# Mutating a nanobody against a Chitinophagaceae response regulator

The target is a response regulator from Chitinophagaceae, possibly a single domain of it: MYKLLPLAFNIINAIKMKILIIDDEEDYCMLIKDFYSSRNCETQMAHTLKDGLPLLEIFSPEILFLDNNLPDGSGWTFVDTILNKNPGLRIHLVSAYKPETKNISSLDKVKVWEKPISLKNLAEIIQV

The starting binder is a nanobody, numbered sequentially along its chain rather than by an antibody scheme: EVQLVESGGGLVQAGGSLRLFCAASGFTLSDYLAAWLRQAPGKRREWVALINSSGRIYYADSVKDRFTISRDNAKNTVSLQMNSLKPEDTAIYFCARFQGLFKALWGQGTQVTVSS

The predicted pose of the binder on its target:
């Protein structure tokens, strides 16, 4: 009966939430990474679409923070494609300005934030 | 022809070192994210180290401070220096390059075996 409980407990305690940040503002990425590193999260960051989009496969995150204004394009144009390939991925769209979102057909499946996301909200994002 | 070829695998004692090489042909490797991944018997393939097109380097927590990825643009290669090797590092190591969303080119892999 209880032989499996210690194993399940060890697996749960060893599992880290994996978070990917695609945003060209390096100081902002480091703030989020530092915040989550103390909370049992493995966090990776990229500062362009070219570098960040491959990490969806390589790193396989559970949570994505995606900025729109990136040096090599508009990040939010990829939301529908990302969700089609990663239907369980929790996407948090971030922007310095109130964003135009009407071209995102999956908007009901994502969360939209104006920067900066508060520390309280960052903590709530990883709550089970 | 577009391909990646790994080399440098082998048998090494725990605490030892090994250097893996990945040669790219048919494309310029520095235009892409290049990564080393590994697959141990009975486990999922997992990432180890990567270098993106801008030159920024990342490591998995399990290998940080023991492994060093580097890229030689003149030779069109990426390498992985592996120090302080442990038996749990035993795996087939794959070189891969990534382009956009889920577009990857893989090498055939090279076996690394770390004996205790």
């Amino acid at each position: 009966m209880y032989k499996l409980l210690p194993l399940a407990f060890n697996i749960i305690n060893a599992i880290k939430m994996k978070i990917l940040i695609i945003d060209d503002e390096e100081d902002y990425c480091m703030l989020i990474k530092d915040f989550y590193s103390s909370r049992n999260c493995e966090t990776q960051m990229a500062h362009t679409l070219k570098d960040g989009l491959p990490l969806l496969e390589i790193f396989s995150p559970e949570i994505l923070f995606l900025d729109n204004n990136l040096p090599d394009g508009s990040g939010w144009t990829f939301v529908d494609t990302i969700l089609n390939k990663n239907p369980g991925l929790r996407i948090h769209l971030v922007s310095a300005y109130k964003p135009e979102t009407k071209n995102i057909s999956s908007l009901d499946k994502v969360k939209v934030w104006e920067k900066p996301i508060s520390l309280k909200n960052l903590a709530e994002i990883i709550q089970v | 022809e577009v391909q990646l070829v790994e080399s440098g695998g082998g048998l090494v004692q725990a605490g030892g070192s090994l250097r893996l090489f990945c040669a790219a042909s048919g494309f310029t490797l520095s235009d892409y994210l290049a990564a080393w991944l590994r697959q141990a018997p009975g486990k999922r393939r997992e990432w180890v180290a990567l270098i993106n097109s801008s030159g920024r380097i990342y490591y998995a927590d399990s290998v940080k401070d023991r492994f060093t990825i580097s890229r030689d643009n003149a030779k069109n290669t990426v390498s992985l220096q592996m120090n302080s090797l442990k038996p749990e590092d035993t795996a087939i190591y794959f070189c891969a390059r990534f382009q956009g969303l889920f577009k990857a080119l893989w090498g055939q892999g090279t076996q690394v075996t770390v004996s205790s």

All structures and binding effects here are computational predictions, with no experimental measurements behind them.

## 1. G to R at position 100

The first variant changes G to R at position 100, in the binder's CDR3, where the glycine only grazes target L53 and P54. Carrying this mutation, the nanobody is predicted to be a weaker binder than the starting design. The modelled complex is too uncertain to give new contacts. A long, charged side chain may be hard to accommodate against this nonpolar surface. The starting sequence remains the working design.

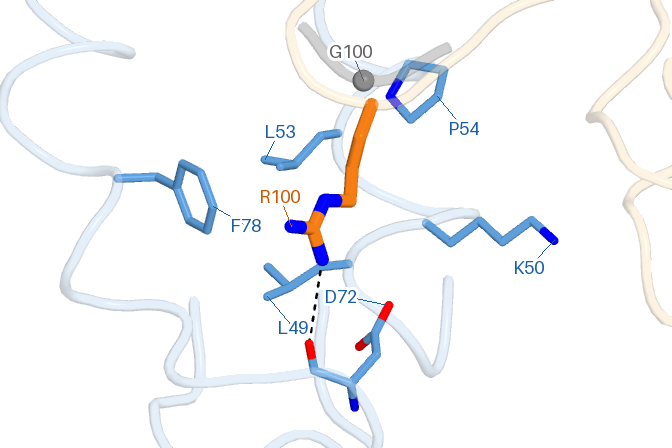
G to R at position 100 beside target K50, L53, P54 and F78, with the old residue in gray, the new one in orange and the target's residues in blue. Each close-up shows one of several predicted models, with close polar atoms joined by dashes; a bond that most other predictions lack is treated as absent in the text.

## 2. G to D at position 100

The same glycine, at the edge of target L53 and P54, now becomes D. Predicted affinity for this variant: severely compromised. Again no dependable binding geometry emerges. Since charges of both signs fare poorly, the likely cost is stripping water from a charged group next to nonpolar residues. G100 stays.

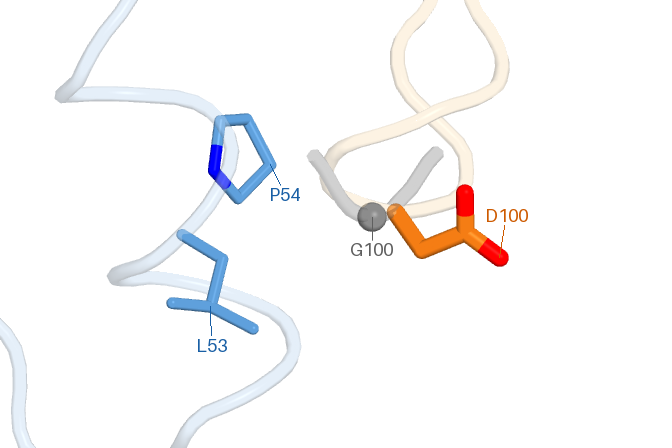
G to D at position 100, with target L53 and P54.

## 3. S to H at position 54 and G to V at position 100

Binder S54, in CDR2, just brushes target D51, and G100 lies lightly against target L53 and P54. Checked in silico, H and V at these positions look like a binder downgrade. Neither new side chain can be placed reliably. The histidine ring could crowd D51, or the branched valine could strain a loop that had a flexible glycine, but the pair cannot be separated. Both are dropped.

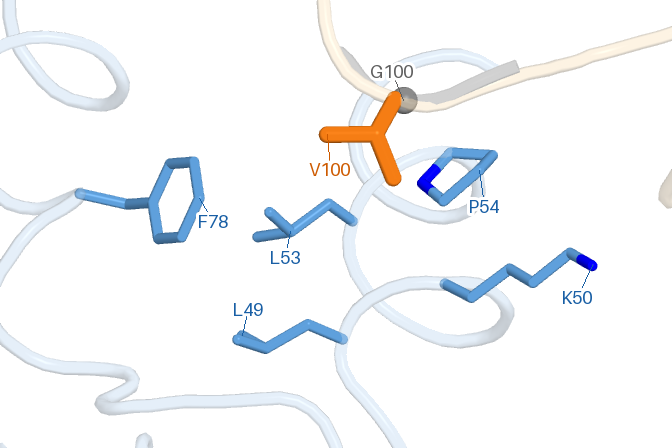
G to V at position 100, with target L49, K50, L53, P54 and F78.

## 4. A to Y at position 35 and S to A at position 53

Binder A35, in CDR1, makes marginal contact with target I58, while S53, in CDR2, hydrogen-bonds to target D51. If we introduce Y and A here, what we expect to see is much looser binding. The model gives no trustworthy arrangement of the complex. Alanine lacks the hydroxyl that served D51, and tyrosine may be too large for the space near I58, so either or both could be responsible. The working design is unchanged.

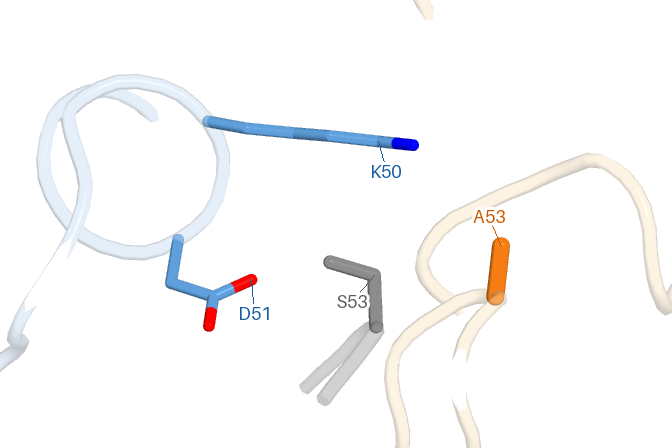
S to A at position 53, with target K50 and D51.

## 5. S to T at position 53 and G to A at position 100

This variant adds a methyl group at both binder S53, the hydrogen-bond partner of target D51, and G100, which skims target L53 and P54. Its predicted bond with the target is stronger than in the working design.

T53 keeps the hydrogen bond to D51, adds one through the backbone and rests against target K50. A100 now leans on L53. Elsewhere, binder N52 loses its hydrogen bond to D51, and binder F102 moves off target E57 and K85. The gain plausibly comes from a closer fit that preserves the hydroxyl, though neither mutation can take the credit alone. Both enter the working design.

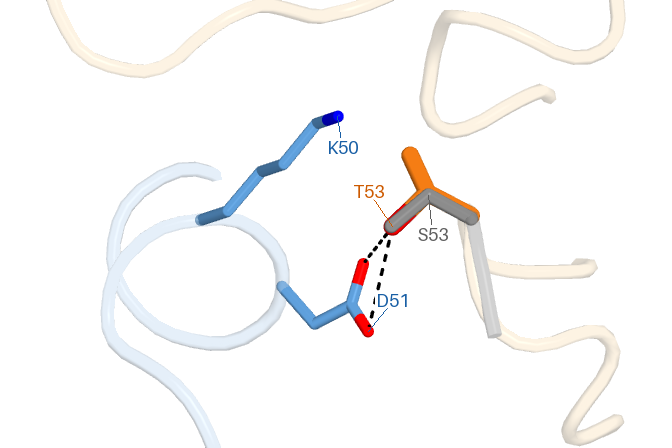
S to T at position 53, with target K50 and D51.

## 6. S to N at position 54 and A to F at position 100

Binder S54 has only slight contact with target D51, and A100 sits against target L53. Carrying N and F at these positions, the nanobody is predicted to bind about as well as the working design.

N54 hydrogen-bonds to D51, and F100 spreads over target L53, P54, F78 and T81. However, binder R56 loses its close contact with target H47, and binder F98 leaves P54. The gains and losses may cancel. A large nonpolar ring can evidently fit at position 100, at least alongside N54. Neither mutation is kept.

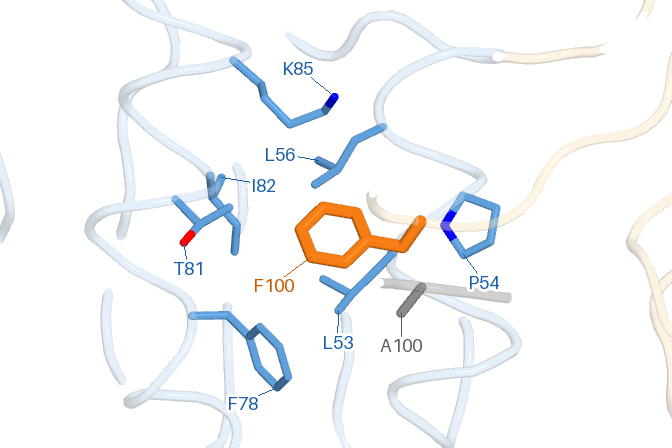
A to F at position 100, with target L53, P54, F78 and T81 among the residues drawn.

## 7. L to G at position 33

Binder L33, in CDR1, lies against P54 and I58 on a target helix, and glycine removes its side chain entirely. Predicted affinity for the mutant: greatly reduced. Its position on the target is unresolved. Losing the leucine probably leaves a gap over the helix's hydrophobic face, and glycine may also loosen the binder's own backbone. L33 is retained.

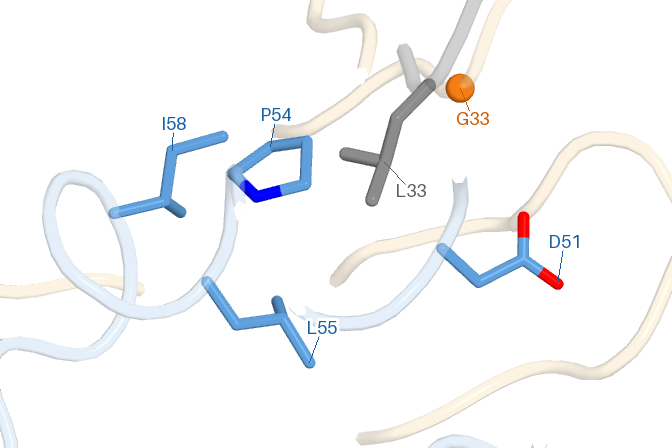
L to G at position 33, with target D51, P54, L55 and I58.

## 8. T to I at position 53

Binder T53 touches target K50 and hydrogen-bonds to target D51 through both side chain and backbone. Checked in silico, the change to I looks like a major downgrade. There is no reliable structure to inspect. Isoleucine is branched like threonine but is larger and has no hydroxyl, so it would put hydrocarbon against a carboxylate. Together with the A53 variant, this suggests that a small hydrogen-bond donor matters here. T53 stays.

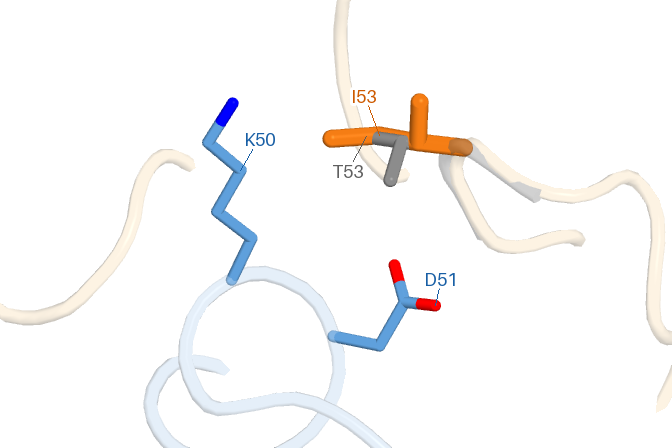
T to I at position 53, with target K50 and D51.

## 9. S to E at position 54

Binder S54 sits at the fringe of target D51. If we introduce E, the predictions point to looser binding. E54 brings its negative charge close to that of D51. Binder N52 regains its hydrogen bond to D51, but L33 loses target I58 and R56 loses close contact with target H47. Repulsion between the carboxylates is the likely cause, consistent with the neutral N54 being tolerated in variant 6. The mutation is discarded.

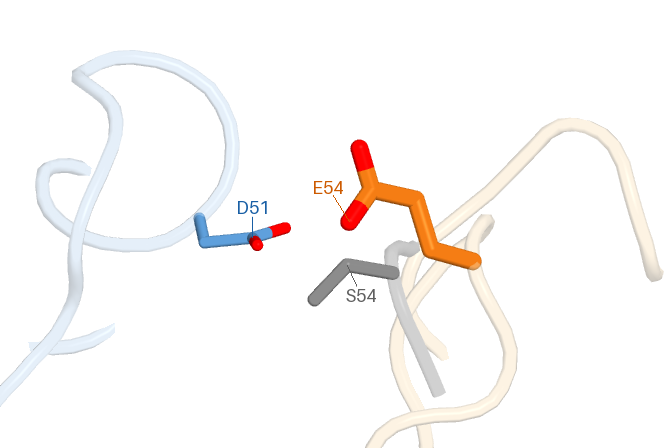
S to E at position 54, with target D51.

## 10. N to I at position 52

In the working design, binder N52 of CDR2 rests against target D51 without hydrogen-bonding to it. In the I52 variant, the modelled bond with the target is far weaker. The complex is too poorly defined to show what isoleucine touches. A branched, nonpolar side chain probably suits this polar spot badly, shielding D51 from water while offering it no partner. N52 remains.

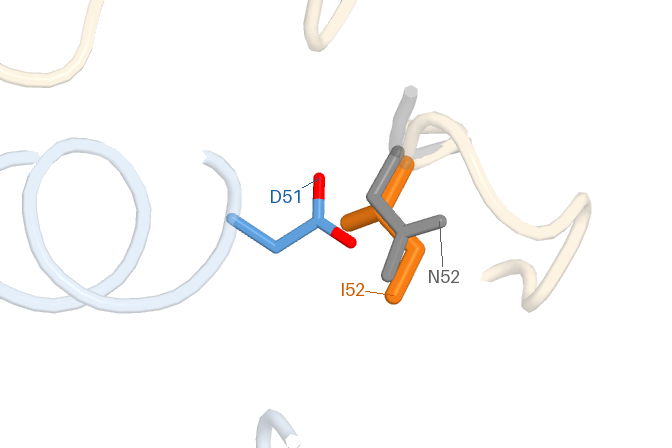
N to I at position 52, with target D51.

## 11. R to Y at position 56

Binder R56, in CDR2, forms a salt bridge with target E26 and lies against target H47. Carrying Y instead, the nanobody is expected to be a weaker binder than the working design. Its contacts cannot be read with confidence. Tyrosine might stack on a histidine, but it cannot supply the positive charge that pairs with E26, which probably accounts for the loss. R56 is kept.

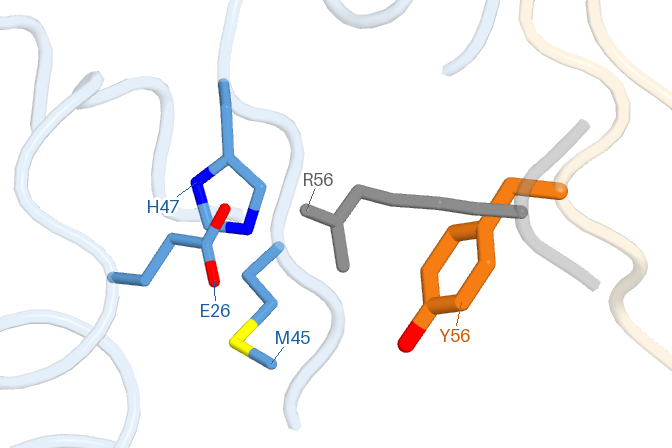
R to Y at position 56, with target E26, M45 and H47.

## 12. L to F at position 33

This variant enlarges binder L33, which covers target P54 and I58. Predicted affinity for F at this position: compromised.

F33 keeps both partners and reaches target D51. Binder A35 and L50 gain contact with I58, and N52 trades its close fit against D51 for a hydrogen bond. Meanwhile, binder T53 loses target K50 and its backbone hydrogen bond to D51. The ring seems to disturb how CDR2 sits. With glycine also unfavorable, a mid-sized hydrophobic residue appears to fit best, and L33 stays.

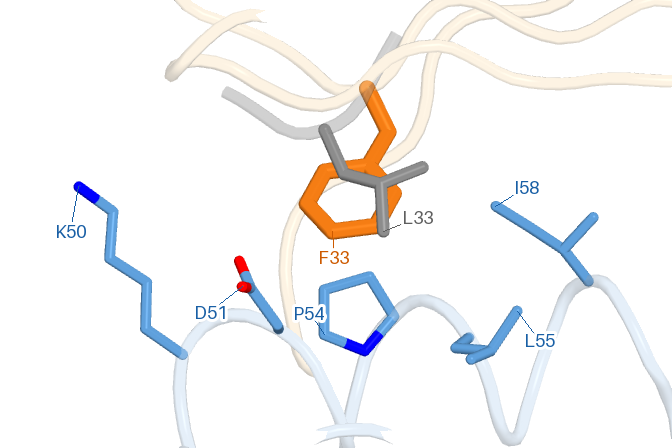
L to F at position 33, with target K50, D51, P54, L55 and I58.

## 13. Y to S at position 58

Binder Y58, in CDR2, lay closely against Q44 and M45 on a target strand in the starting design, but in the working design it only skims them. Checked in silico, the change to S looks like a binder upgrade.

S58 hydrogen-bonds to Q44, and binder T53 settles against target D51. Binder W47 gives up contact with Q44, and R56 no longer presses on target H47. A short polar side chain probably serves Q44 better than a bulky ring that was contributing little. S58 joins the working design.

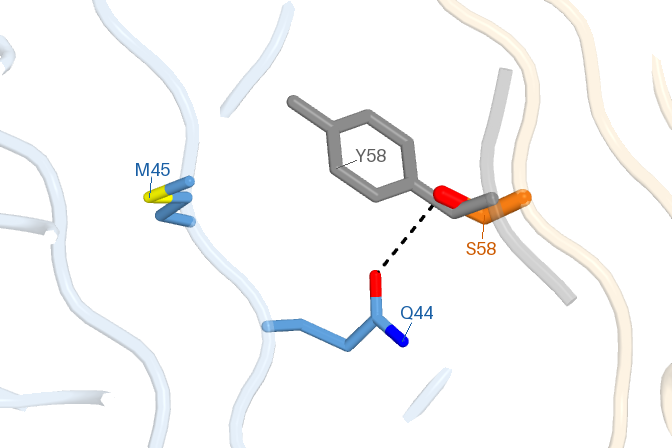
Y to S at position 58, with target Q44 and M45.

## 14. N to Q at position 52

This mutation lengthens binder N52, which lies against target D51, by one methylene group. If we introduce it, what we expect to see is much tighter binding.

Q52 hydrogen-bonds to the backbone of target M45 and fits against target A46 and D51. Around it, binder L50 meets target L55, S54 gains a backbone hydrogen bond to D51, and R56 rests on M45, although A100 slips off target L53. The extra length probably lets the amide reach the strand while staying against the helix, seating CDR2 across both. Q52 is carried forward.

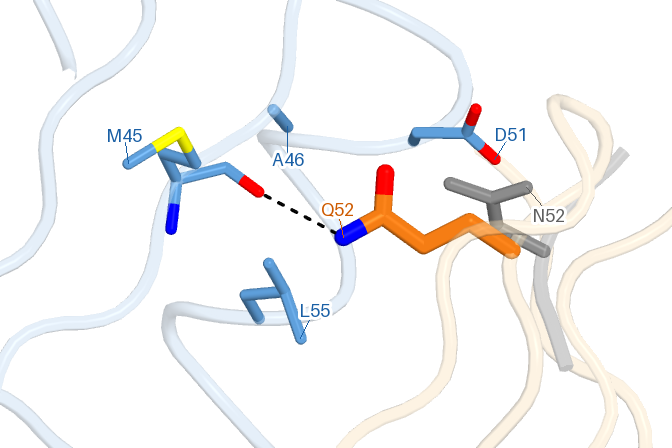
N to Q at position 52, with target M45, A46, D51 and L55.

## 15. F to Y at position 98

Binder F98, in CDR3, covers target P54 and I58, and tyrosine adds a hydroxyl to its ring. In the Y98 variant, the computed bond with the target is about as strong as in the working design. Y98 keeps both contacts and adds target E57, while binder F102 loses target K85. The shared aromatic ring likely does the useful work. The working design keeps F98.

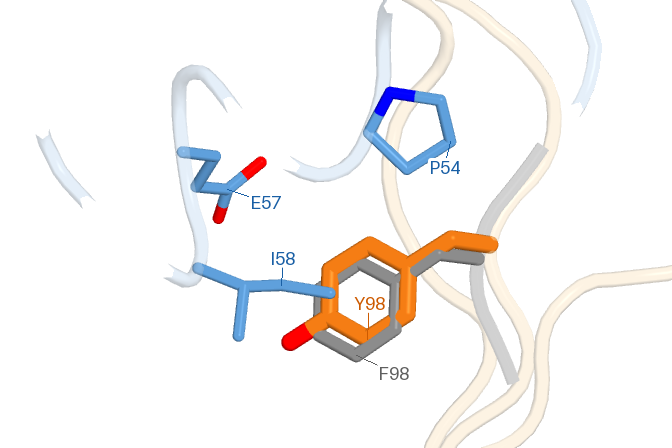
F to Y at position 98, with target P54, E57 and I58.

## 16. Q to K at position 52 and A to L at position 100

Binder Q52 hydrogen-bonds to the target's M45 backbone and touches A46 and D51, while A100 now only grazes target P54. Carrying K and L at these positions, the nanobody is predicted to bind more weakly than the working design.

K52 reproduces the glutamine's contacts, L100 reaches target L49, and binder R56 loses target M45. These small shifts do not clearly explain the result. Burying the lysine's charge may be costly, but the leucine could equally be responsible. Both are dropped.

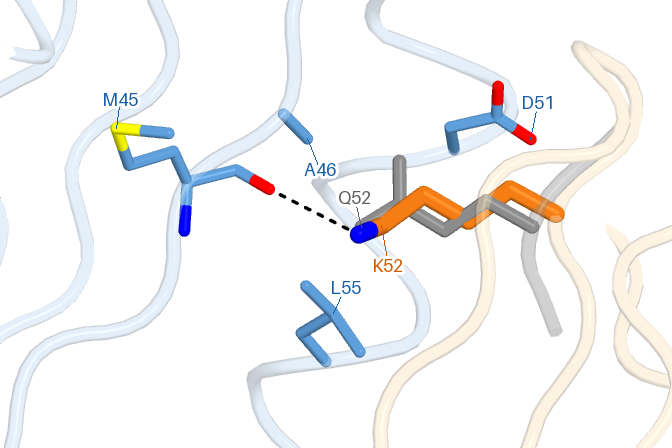
Q to K at position 52, with target M45, A46, D51 and L55.

## 17. F to W at position 102

Binder F102, in CDR3, rests against target K85. Predicted affinity with W in its place: essentially unaltered. W102 keeps K85 and also touches target T81. This part of the interface seems to have room for a larger ring without rewarding it. F102 stays.

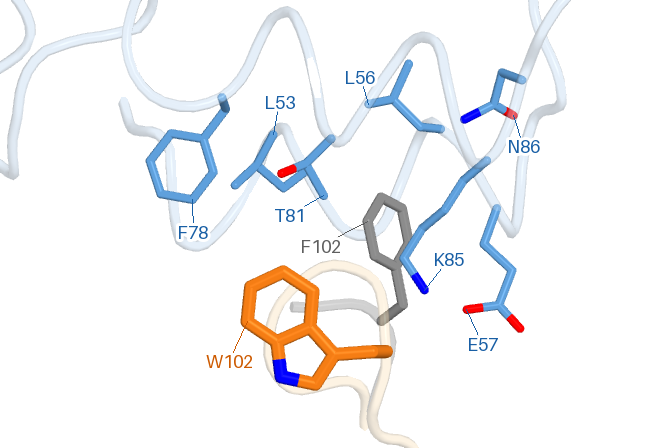
F to W at position 102, with target T81 and K85 among the residues drawn.

## The resulting design

The best design overall is variant 14, which is predicted to bind far better than the starting nanobody, with a confidently modelled interface. It carries N to Q at position 52, S to T at position 53, Y to S at position 58 and G to A at position 100.

Its sequence is: EVQLVESGGGLVQAGGSLRLFCAASGFTLSDYLAAWLRQAPGKRREWVALIQTSGRISYADSVKDRFTISRDNAKNTVSLQMNSLKPEDTAIYFCARFQALFKALWGQGTQVTVSS

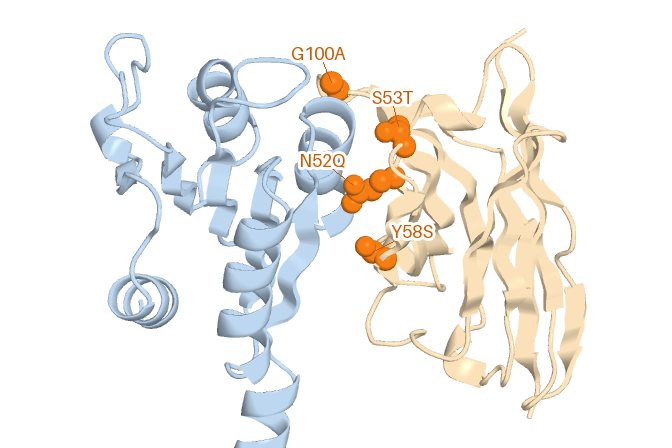
The whole final complex, with the target in pale blue, the binder in pale orange and the side chains that differ from the start as orange spheres.

## What this target wants from a binder

The predictions favor a polar CDR2 fitted around target D51 and the neighboring strand. Binder position 52 does best with glutamine, long enough to reach the M45 backbone. Position 53 favors a small hydroxyl-bearing side chain for D51, position 56 a positive charge for target E26, and position 58 a short polar residue for target Q44. Binder D31 also hydrogen-bonds to target K50 through the backbone, and D61 forms a salt bridge with target K16 despite lying near E42, though neither was varied.

Beside this polar network, the models favor hydrophobic cover for target P54, L55, I58 and F59, supplied by binder L33, W47, L50 and F98. Leucine is preferred to both glycine and phenylalanine at position 33, while W47 and L50 were not tested. The larger aromatics tried at positions 98 and 102 bring no predicted gain.

The predictions argue against a charge at binder position 100, an acid at position 54, isoleucine at position 52 or 53, and giving up the arginine at position 56. Added bulk can create contacts without improving predicted binding, and the gains here come from modest additions and one trimmed side chain, centered on hydrogen bonds made by CDR2.